# Reshaping a minibinder against a clan AA aspartic protease

The target was a clan AA aspartic protease from Clostridia.

Target sequence: MHSYEYPYIDLSISVGKYKENVHAYIDTGFEGYIVLPENYVEKIGSPAFISNWEVADGALVAAAEYIGTIVIPDIGFTLMARITCLGNEILIGRAVIDHLRLIFDRGRQVIIYND

Starting binder sequence: GKTYNVEIKLKYEEWEEDGDTYYEYLIIVKITEEDDDDEYEYYFVVKLTIKEHDGDIEYDITASAMVFRNRR

The two are predicted to dock like this:
């Protein structure tokens, strides 16, 4: 599988009835699963948990947490995941990408294997 | 010493999609283990999904364990 934008990956998320395809930035410095912008709470609904995160200025910010599923159909990949709504970016972390073999190809594409 | 905190959540959702009716039950056990330098979160999840299609019922049960390390 190849991403068309570097270093992003396209994937699907679901939380109950809520399903969406997202274009996520691959962040190897993020140890979690996936982060969605804060406004996704309005789309997904009531969270399972609220967690506190320390942001860049040292403040604690409460974030909605969900248990859902990440799917990358092109490579037959499915993973149950914690989904965090925080900030304004879509980030995928090591808890997901460490299941995959990734090639970051000269700043042009990411090649993704589930092997 | 270490501190442990346990949270248990039961979630239920019912919806319709493309003529099918879905029922989803989640059992989530969240355990937070905290010491001086580290915080670990453990999630044990059981998900039951029931799909009804033209009077036929299908079941799916999924279980997972997830671990996070939050540095302090």
């Amino acid at each position: 599988m190849h991403s068309y934008e570097y270093p992003y990956i396209d994937l699907s998320i679901s939380v109950g009835k809520y399903k969406e395809n997202v274009h996520a930035y691959i962040d190897t410095g993020f140890e979690g699963y996936i982060v969605l912008p804060e406004n996704y709470v309005e789309k997904i609904g009531s969270p399972a948990f609220i967690s506190n995160w320390e942001v860049a200025d040292g403040a604690l910010v409460a974030a909605a947490e969900y248990i859902g599923t990440i799917v990358i159909p092109d490579i037959g990949f499915t993973l149950m995941a914690r989904i965090t709504c925080l900030g304004n970016e879509i980030l995928i972390g090591r808890a997901v990408i460490d299941h995959l073999r990734l090639i970051f190809d000269r700043g042009r594409q990411v090649i993704i294997y589930n092997d | 010493g270490k501190t442990y905190n346990v949270e248990i959540k039961l979630k239920y959702e019912e919806w319709e999609e493309d003529g099918d009716t879905y029922y989803e039950y989640l059992i989530i056990v969240k355990i937070t283990e905290e010491d001086d330098d580290d915080e670990y979160e453990y999630y044990f999840v059981v998900k039951l999904t029931i799909k009804e299609h033209d009077g036929d019922i299908e079941y799916d049960i999924t279980a997972s364990a997830m671990v996070f390390r939050n540095r302090r």

All structures and effects on binding described here were predicted by computation, and none was measured.

## The face of the binder's sheet

The first round introduced K11->Y, E17->D and M66->I into the binder, and predicted affinity fell sharply. On strand 1, K11 had hydrogen-bonded to the backbone of target S46 and P47, while E17 had grazed target K19. On strand 4, M66 had rested against target Y33, M80 and A81. The variant could not be placed reliably, leaving the cause open, and the starting design remained the parent.

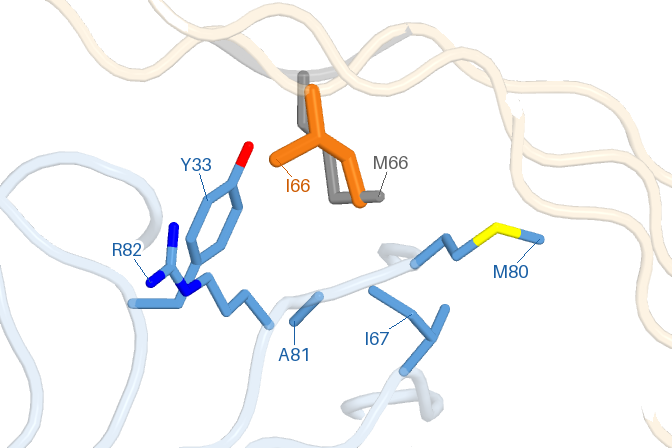
M66->I is shown with the old side chain in gray, the new one in orange, and target Y33, I67, M80, A81 and R82 in blue. Dashes in these pictures mark polar contacts in a single prediction; some don't hold up in repeat predictions, and the text doesn't count them.

Round 2 made the single mutation V45->I on strand 3, and predicted binding improved. Both side chains lay against target I67 and M80, so isoleucine's extra carbon probably filled this hydrophobic patch better while keeping the beta branching that suits a strand. This variant became the parent.

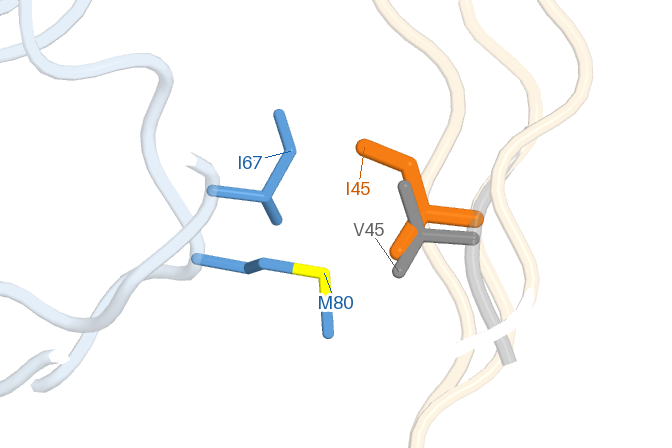
V45->I is shown beside target I67 and M80.

With Y22->I and T62->Q in round 3, the design ranked higher, and both mutations were kept. Position 22 on strand 2 had no lasting target contact, and position 62 on strand 4 only brushed target M80 before and after. The contacts did not explain the gain.

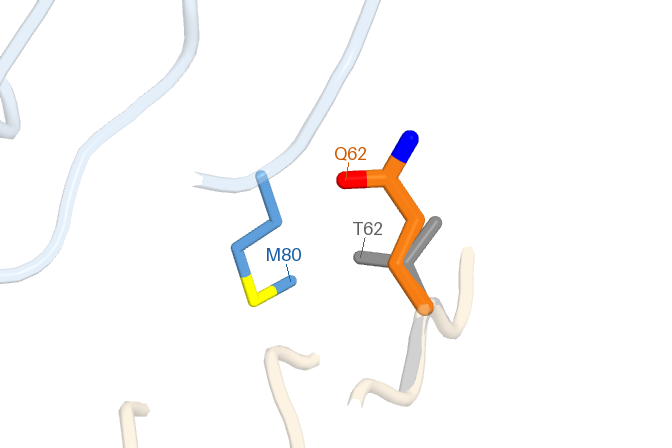
T62->Q appears next to target M80.

Round 4 combined K9->I, Y43->L and K47->R, and the modelled interaction got stronger. On strand 1, I9 touched target A48 as well as F49. On strand 3, L43 stayed against target F49 but gave up tyrosine's packing and hydrogen bond with target R82. R47 kept lysine's contacts with target T69 and M80 and added a hydrogen bond to the target G68 backbone.

Elsewhere, binder E41 gained a hydrogen bond to target S51, while binder E7 and S64 lost their packing. Better hydrophobic coverage and the new bonds may have outweighed the losses. All three mutations were carried forward.

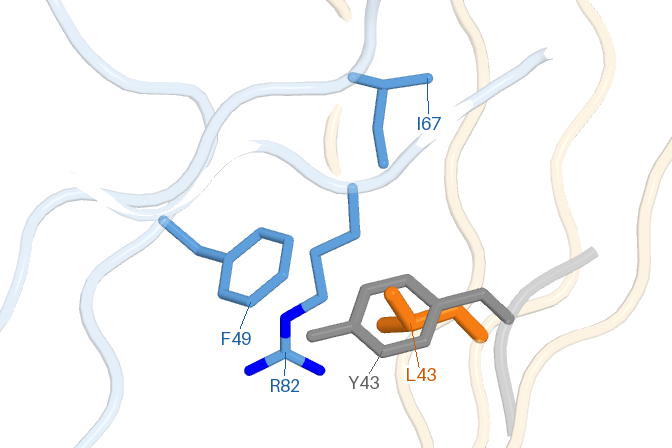
Y43->L is drawn with target F49, I67 and R82.

In round 5, I9->E, E13->R and A63->V were predicted to diminish binding and were dropped. E9 only skimmed target A48 and F49, plausibly because a carboxylate suited that nonpolar surface poorly. Farther along strand 1, R13 lost glutamate's packing and backbone hydrogen bond with target K17. Position 63 on strand 4 stayed at the fringe of target M80.

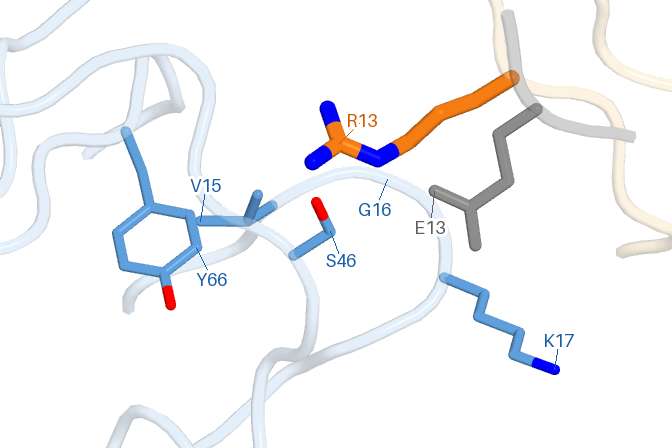
E13->R is shown among target V15, G16, K17, S46 and Y66.

## The loops, the tail and the rim

Round 6 tried D35->G and D54->N, and predicted binding was essentially unchanged. Neither loop position engaged the target steadily, with or without its negative charge. The parent was retained.

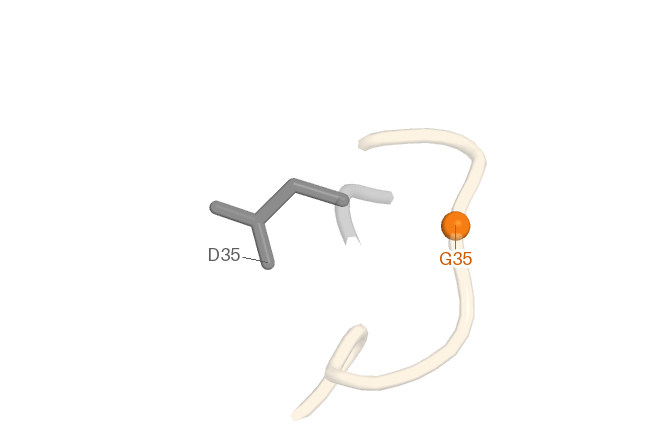
D35->G is shown with no target residue close enough to draw.

After K11->L, R71->M and R72->Y in round 7, the design ranked about level with the parent and was not adopted. L11 still touched target A48 but lost the hydrogen bond to target S46, and M71 traded a salt bridge with target E54 for packing. At the binder's tip, Y72 settled against target W53, V55, L86 and L91 and made a backbone hydrogen bond with target E54. Gains and losses may have cancelled.

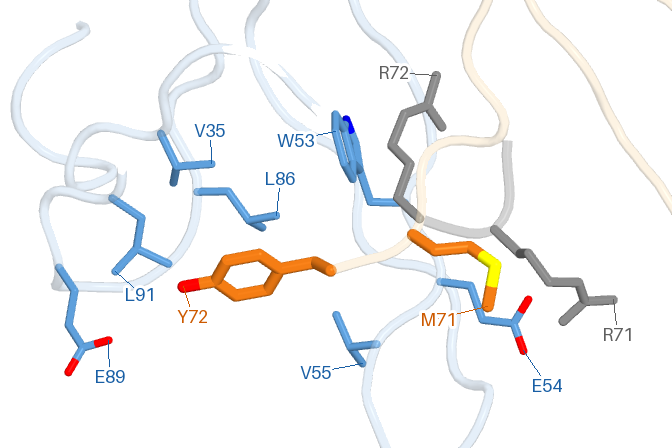
R72->Y and R71->M appear with target V35, W53, E54, V55, L86, E89 and L91, with the old binder laid onto the new pose.

D20->N and D56->E, in round 8, left predicted affinity about where it was. These positions on strands 2 and 4 had no consistent contact with the target, and neither mutation was kept.

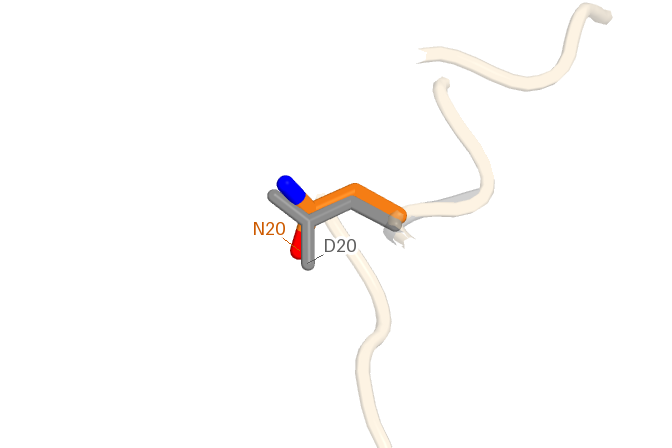
D20->N is shown without target residues, as none lies close enough.

Round 9 tested D60->I alone, and the modelled interaction held steady. Swapping a charge for a hydrophobic group at this strand 4 position created no lasting target contact, and the parent stood.

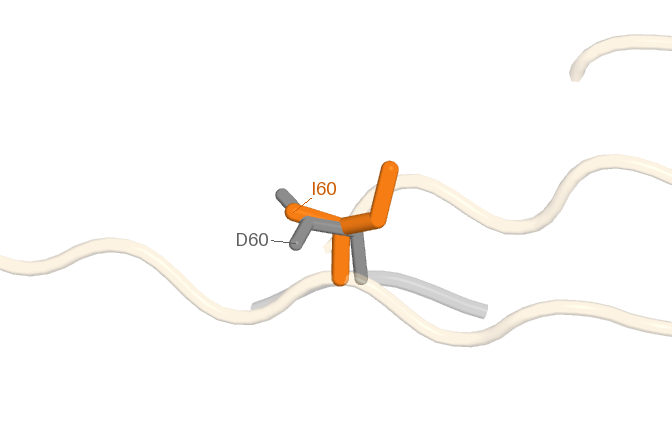
D60->I appears with no target residue within drawing range.

## The central strands and their surroundings

Round 10 brought L10->I, L43->Y and I45->V, and predicted binding was greatly reduced. Position 10 on strand 1 stayed clear of the target. Y43 lay against target F49 and R82 without its original hydrogen bond, and V45 undid the favorable change of round 2. Binder K30, E41 and R47 also lost contacts with target F49, S51 and G68, respectively, suggesting a poorer fit across the sheet. The variant was discarded.

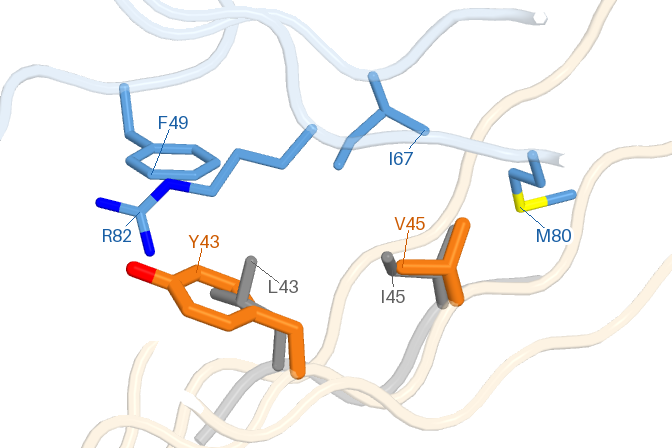
L43->Y and I45->V are drawn with target F49, I67, M80 and R82.

With K11->L, E13->M and I45->H, the round 11 design ranked far lower and was set aside. No dependable pose emerged. Leucine and methionine side chains could not replace the hydrogen bonds that K11 and E13 made to the target backbone, and histidine was probably too polar for target I67 and M80. K11->L had been tolerated in round 7, making the other mutations likelier causes.

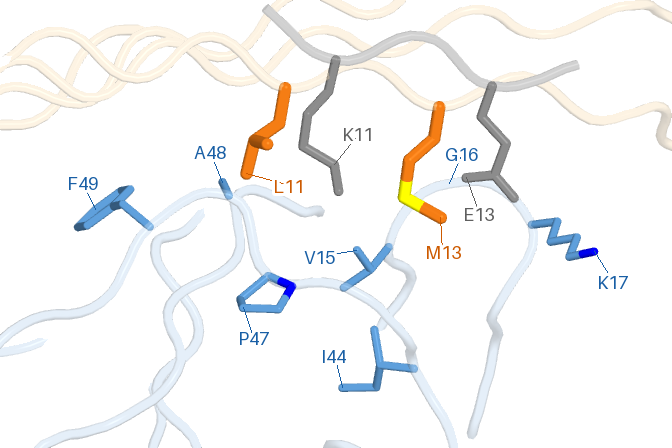
E13->M and K11->L are overlaid on the parent's pose with target V15, G16, K17, I44, P47, A48 and F49.

Round 12 made E17->K, I45->R, R71->E and R72->N, and the modelled interaction got much weaker. The variant had no convincing placement and was dropped. In the parent, E17 and R71 formed salt bridges with target K19 and E54, while R72 lightly touched target W53 and E54. The charge reversals could have turned attraction into repulsion, and R45 would have brought a charge to hydrophobic target I67 and M80.

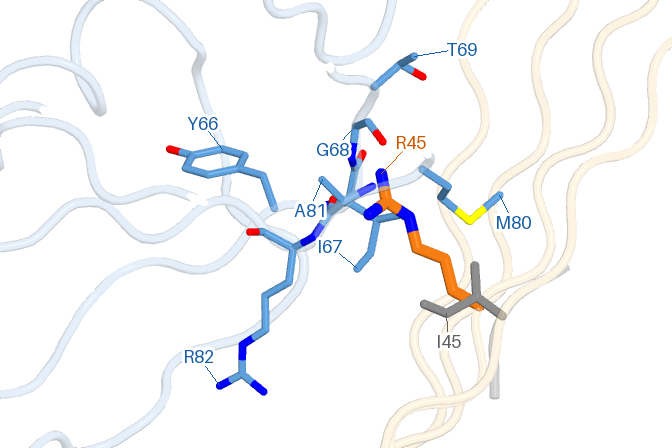
I45->R is overlaid on the parent's pose with target Y66, I67, G68, T69, M80, A81 and R82.

In round 13, D36->P made little difference to predicted binding. This loop position had no stable target contact in either form. Contacts appeared elsewhere, including a hydrogen bond from binder K30 to the target I50 backbone, but the parent was kept.

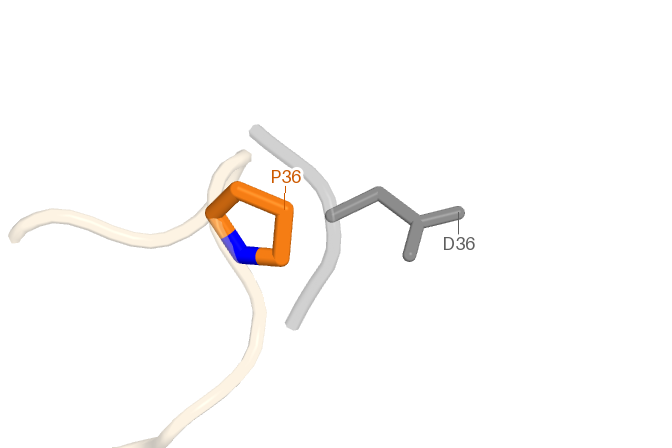
D36->P is shown with no target residue near enough to include.

Round 14 joined V29->L, D60->I, A63->I and F68->R, and predicted affinity rose. On strand 4, F68 had leaned on target G32, Y33 and R82. R68 instead lay against target W53 and hydrogen-bonded to the target N52 backbone, despite the nearby positive charge of target R82. Binder L43 and M66 gained packing with that arginine.

Positions 29 and 60 stayed off the target, and position 63 still only grazed target M80. R68 offered the most visible explanation, but it was never tested alone. All four mutations entered the parent.

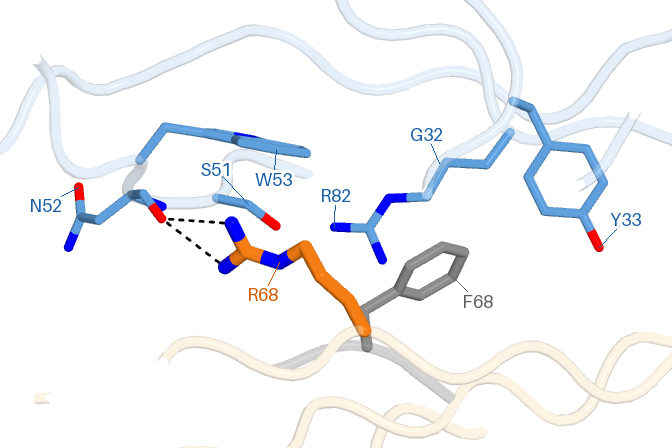
F68->R is shown among target G32, Y33, S51, N52, W53 and R82.

L26->Y, K30->M, I45->V and R47->H, in round 15, were predicted to diminish binding greatly and were not kept. On strand 2, Y26 still touched target I67, while M30 stayed on target F49 but lost the hydrogen bond to target I50. H47 lost arginine's bonds to target G68 and T69, and V45 offered less bulk to target I67 and M80. The remaining packing apparently could not compensate.

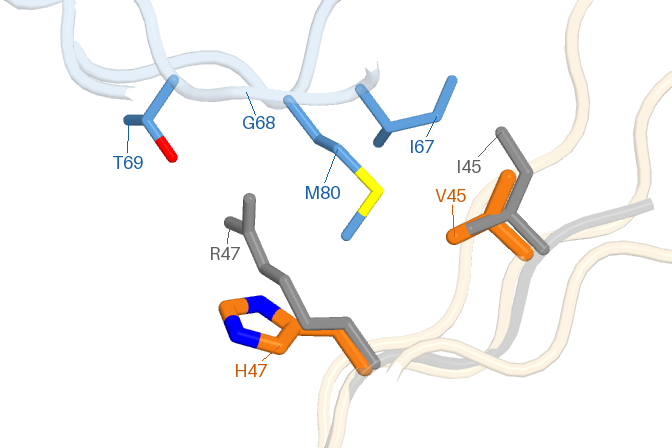
R47->H and I45->V appear beside target I67, G68, T69 and M80.

## The flanks of the hydrophobic patch

Round 16 introduced K11->L, W15->Q, E41->L and L43->I, and predicted affinity fell steeply. With no trustworthy pose, only the retained parent offered clues. Its W15 on strand 1 covered target G16 and K17, and its E41 on strand 3 bonded to target S51 and formed a salt bridge with target R82. Losing that ring and that carboxylate may have mattered, as may the changes facing target S46 and F49.

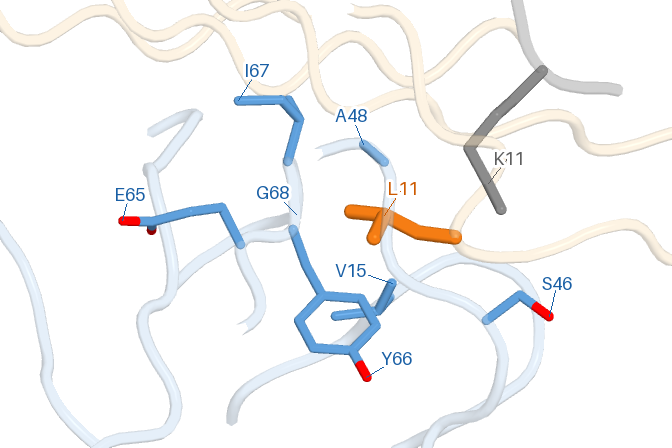
K11->L is laid onto the parent's pose with target V15, S46, A48, E65, Y66, I67 and G68.

The round 17 variant, carrying W15->D, L43->E and R47->F, ranked far below the parent and was rejected. Its position on the target was uncertain. Acidic groups probably substituted poorly for the tryptophan over target G16 and the leucine against target F49, and phenylalanine could not supply arginine's hydrogen bonds to target G68 and T69.

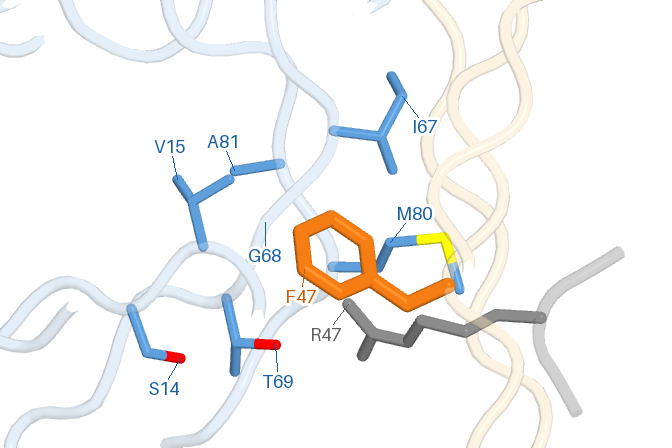
R47->F is laid onto the parent's pose with target S14, V15, I67, G68, T69, M80 and A81.

Round 18 tried I63->H, and predicted binding stayed about the same. Both side chains merely brushed target M80, suggesting that the chemistry here mattered little. The parent kept I63.

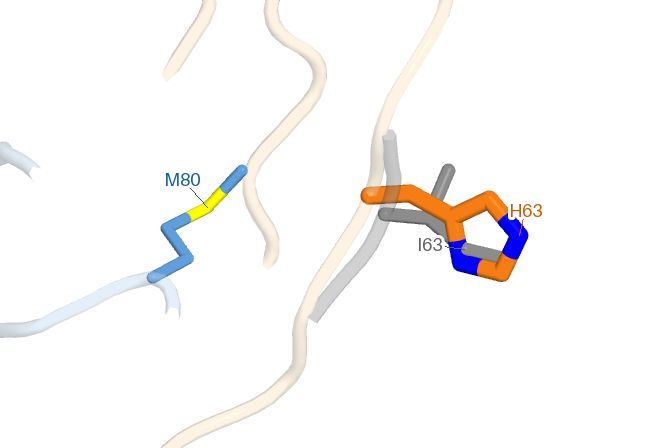
I63->H is drawn next to target M80.

In round 19, E13->K, K30->R, E41->Q and L43->A made the modelled interaction far weaker. No reliable pose was found, so the reasons were tentative. The mutations reversed a charge beside target K17, enlarged the group bonded to target I50, removed the charge paired with target R82 and shrank the side chain against target F49. None was adopted.

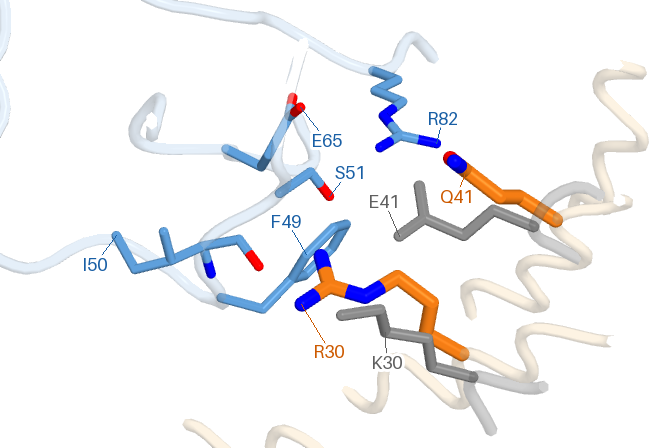
K30->R and E41->Q are laid onto the parent's pose with target F49, I50, S51, E65 and R82.

## The whole interface

The round 14 design was the best overall and ranked far higher than the start. It carried K9->I, Y22->I, V29->L, Y43->L, V45->I, K47->R, D60->I, T62->Q, A63->I and F68->R, and its interface was predicted with confidence.

Final binder sequence: GKTYNVEIILKYEEWEEDGDTIYEYLIILKITEEDDDDEYEYLFIVRLTIKEHDGDIEYIIQISAMVRRNRR

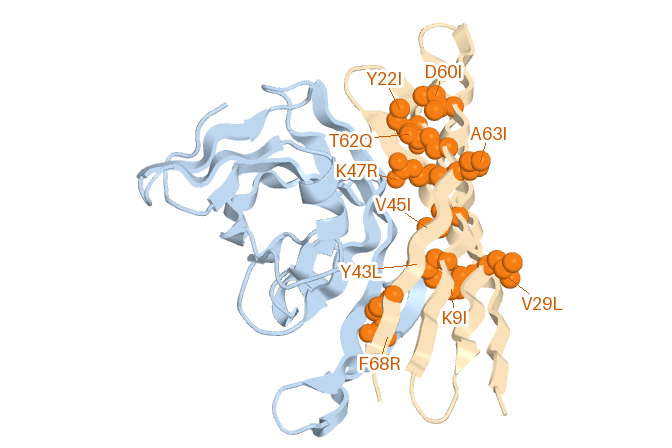
The final complex is shown with the target in pale blue, the binder in pale orange and the side chains that differ from the start as orange spheres.

The predictions favored a hydrophobic center, with binder I9, L26, I28, L43, I45 and M66 covering the patch formed by target A48, F49, I67 and M80. Isoleucine over valine at position 45 was the only gain traced to a single mutation; the other preferences were inferred from contacts and combined changes.

Around that center, they favored long polar side chains reaching the target backbone: binder K11, E13, K30, R47 and R68 bonded to target S46, K17, I50, G68 and N52, respectively. Acidic binder E17 and E41 paired with target K19 and R82, and the broad ring of binder W15 covered target G16 and K17.

Designs ranked lower when their mutations included polar or charged groups at binder positions 9, 43 or 45, a smaller side chain at 45, or the loss of several surrounding polar contacts, so the predictions argued against those changes. The loop mutations away from the target made little predicted difference.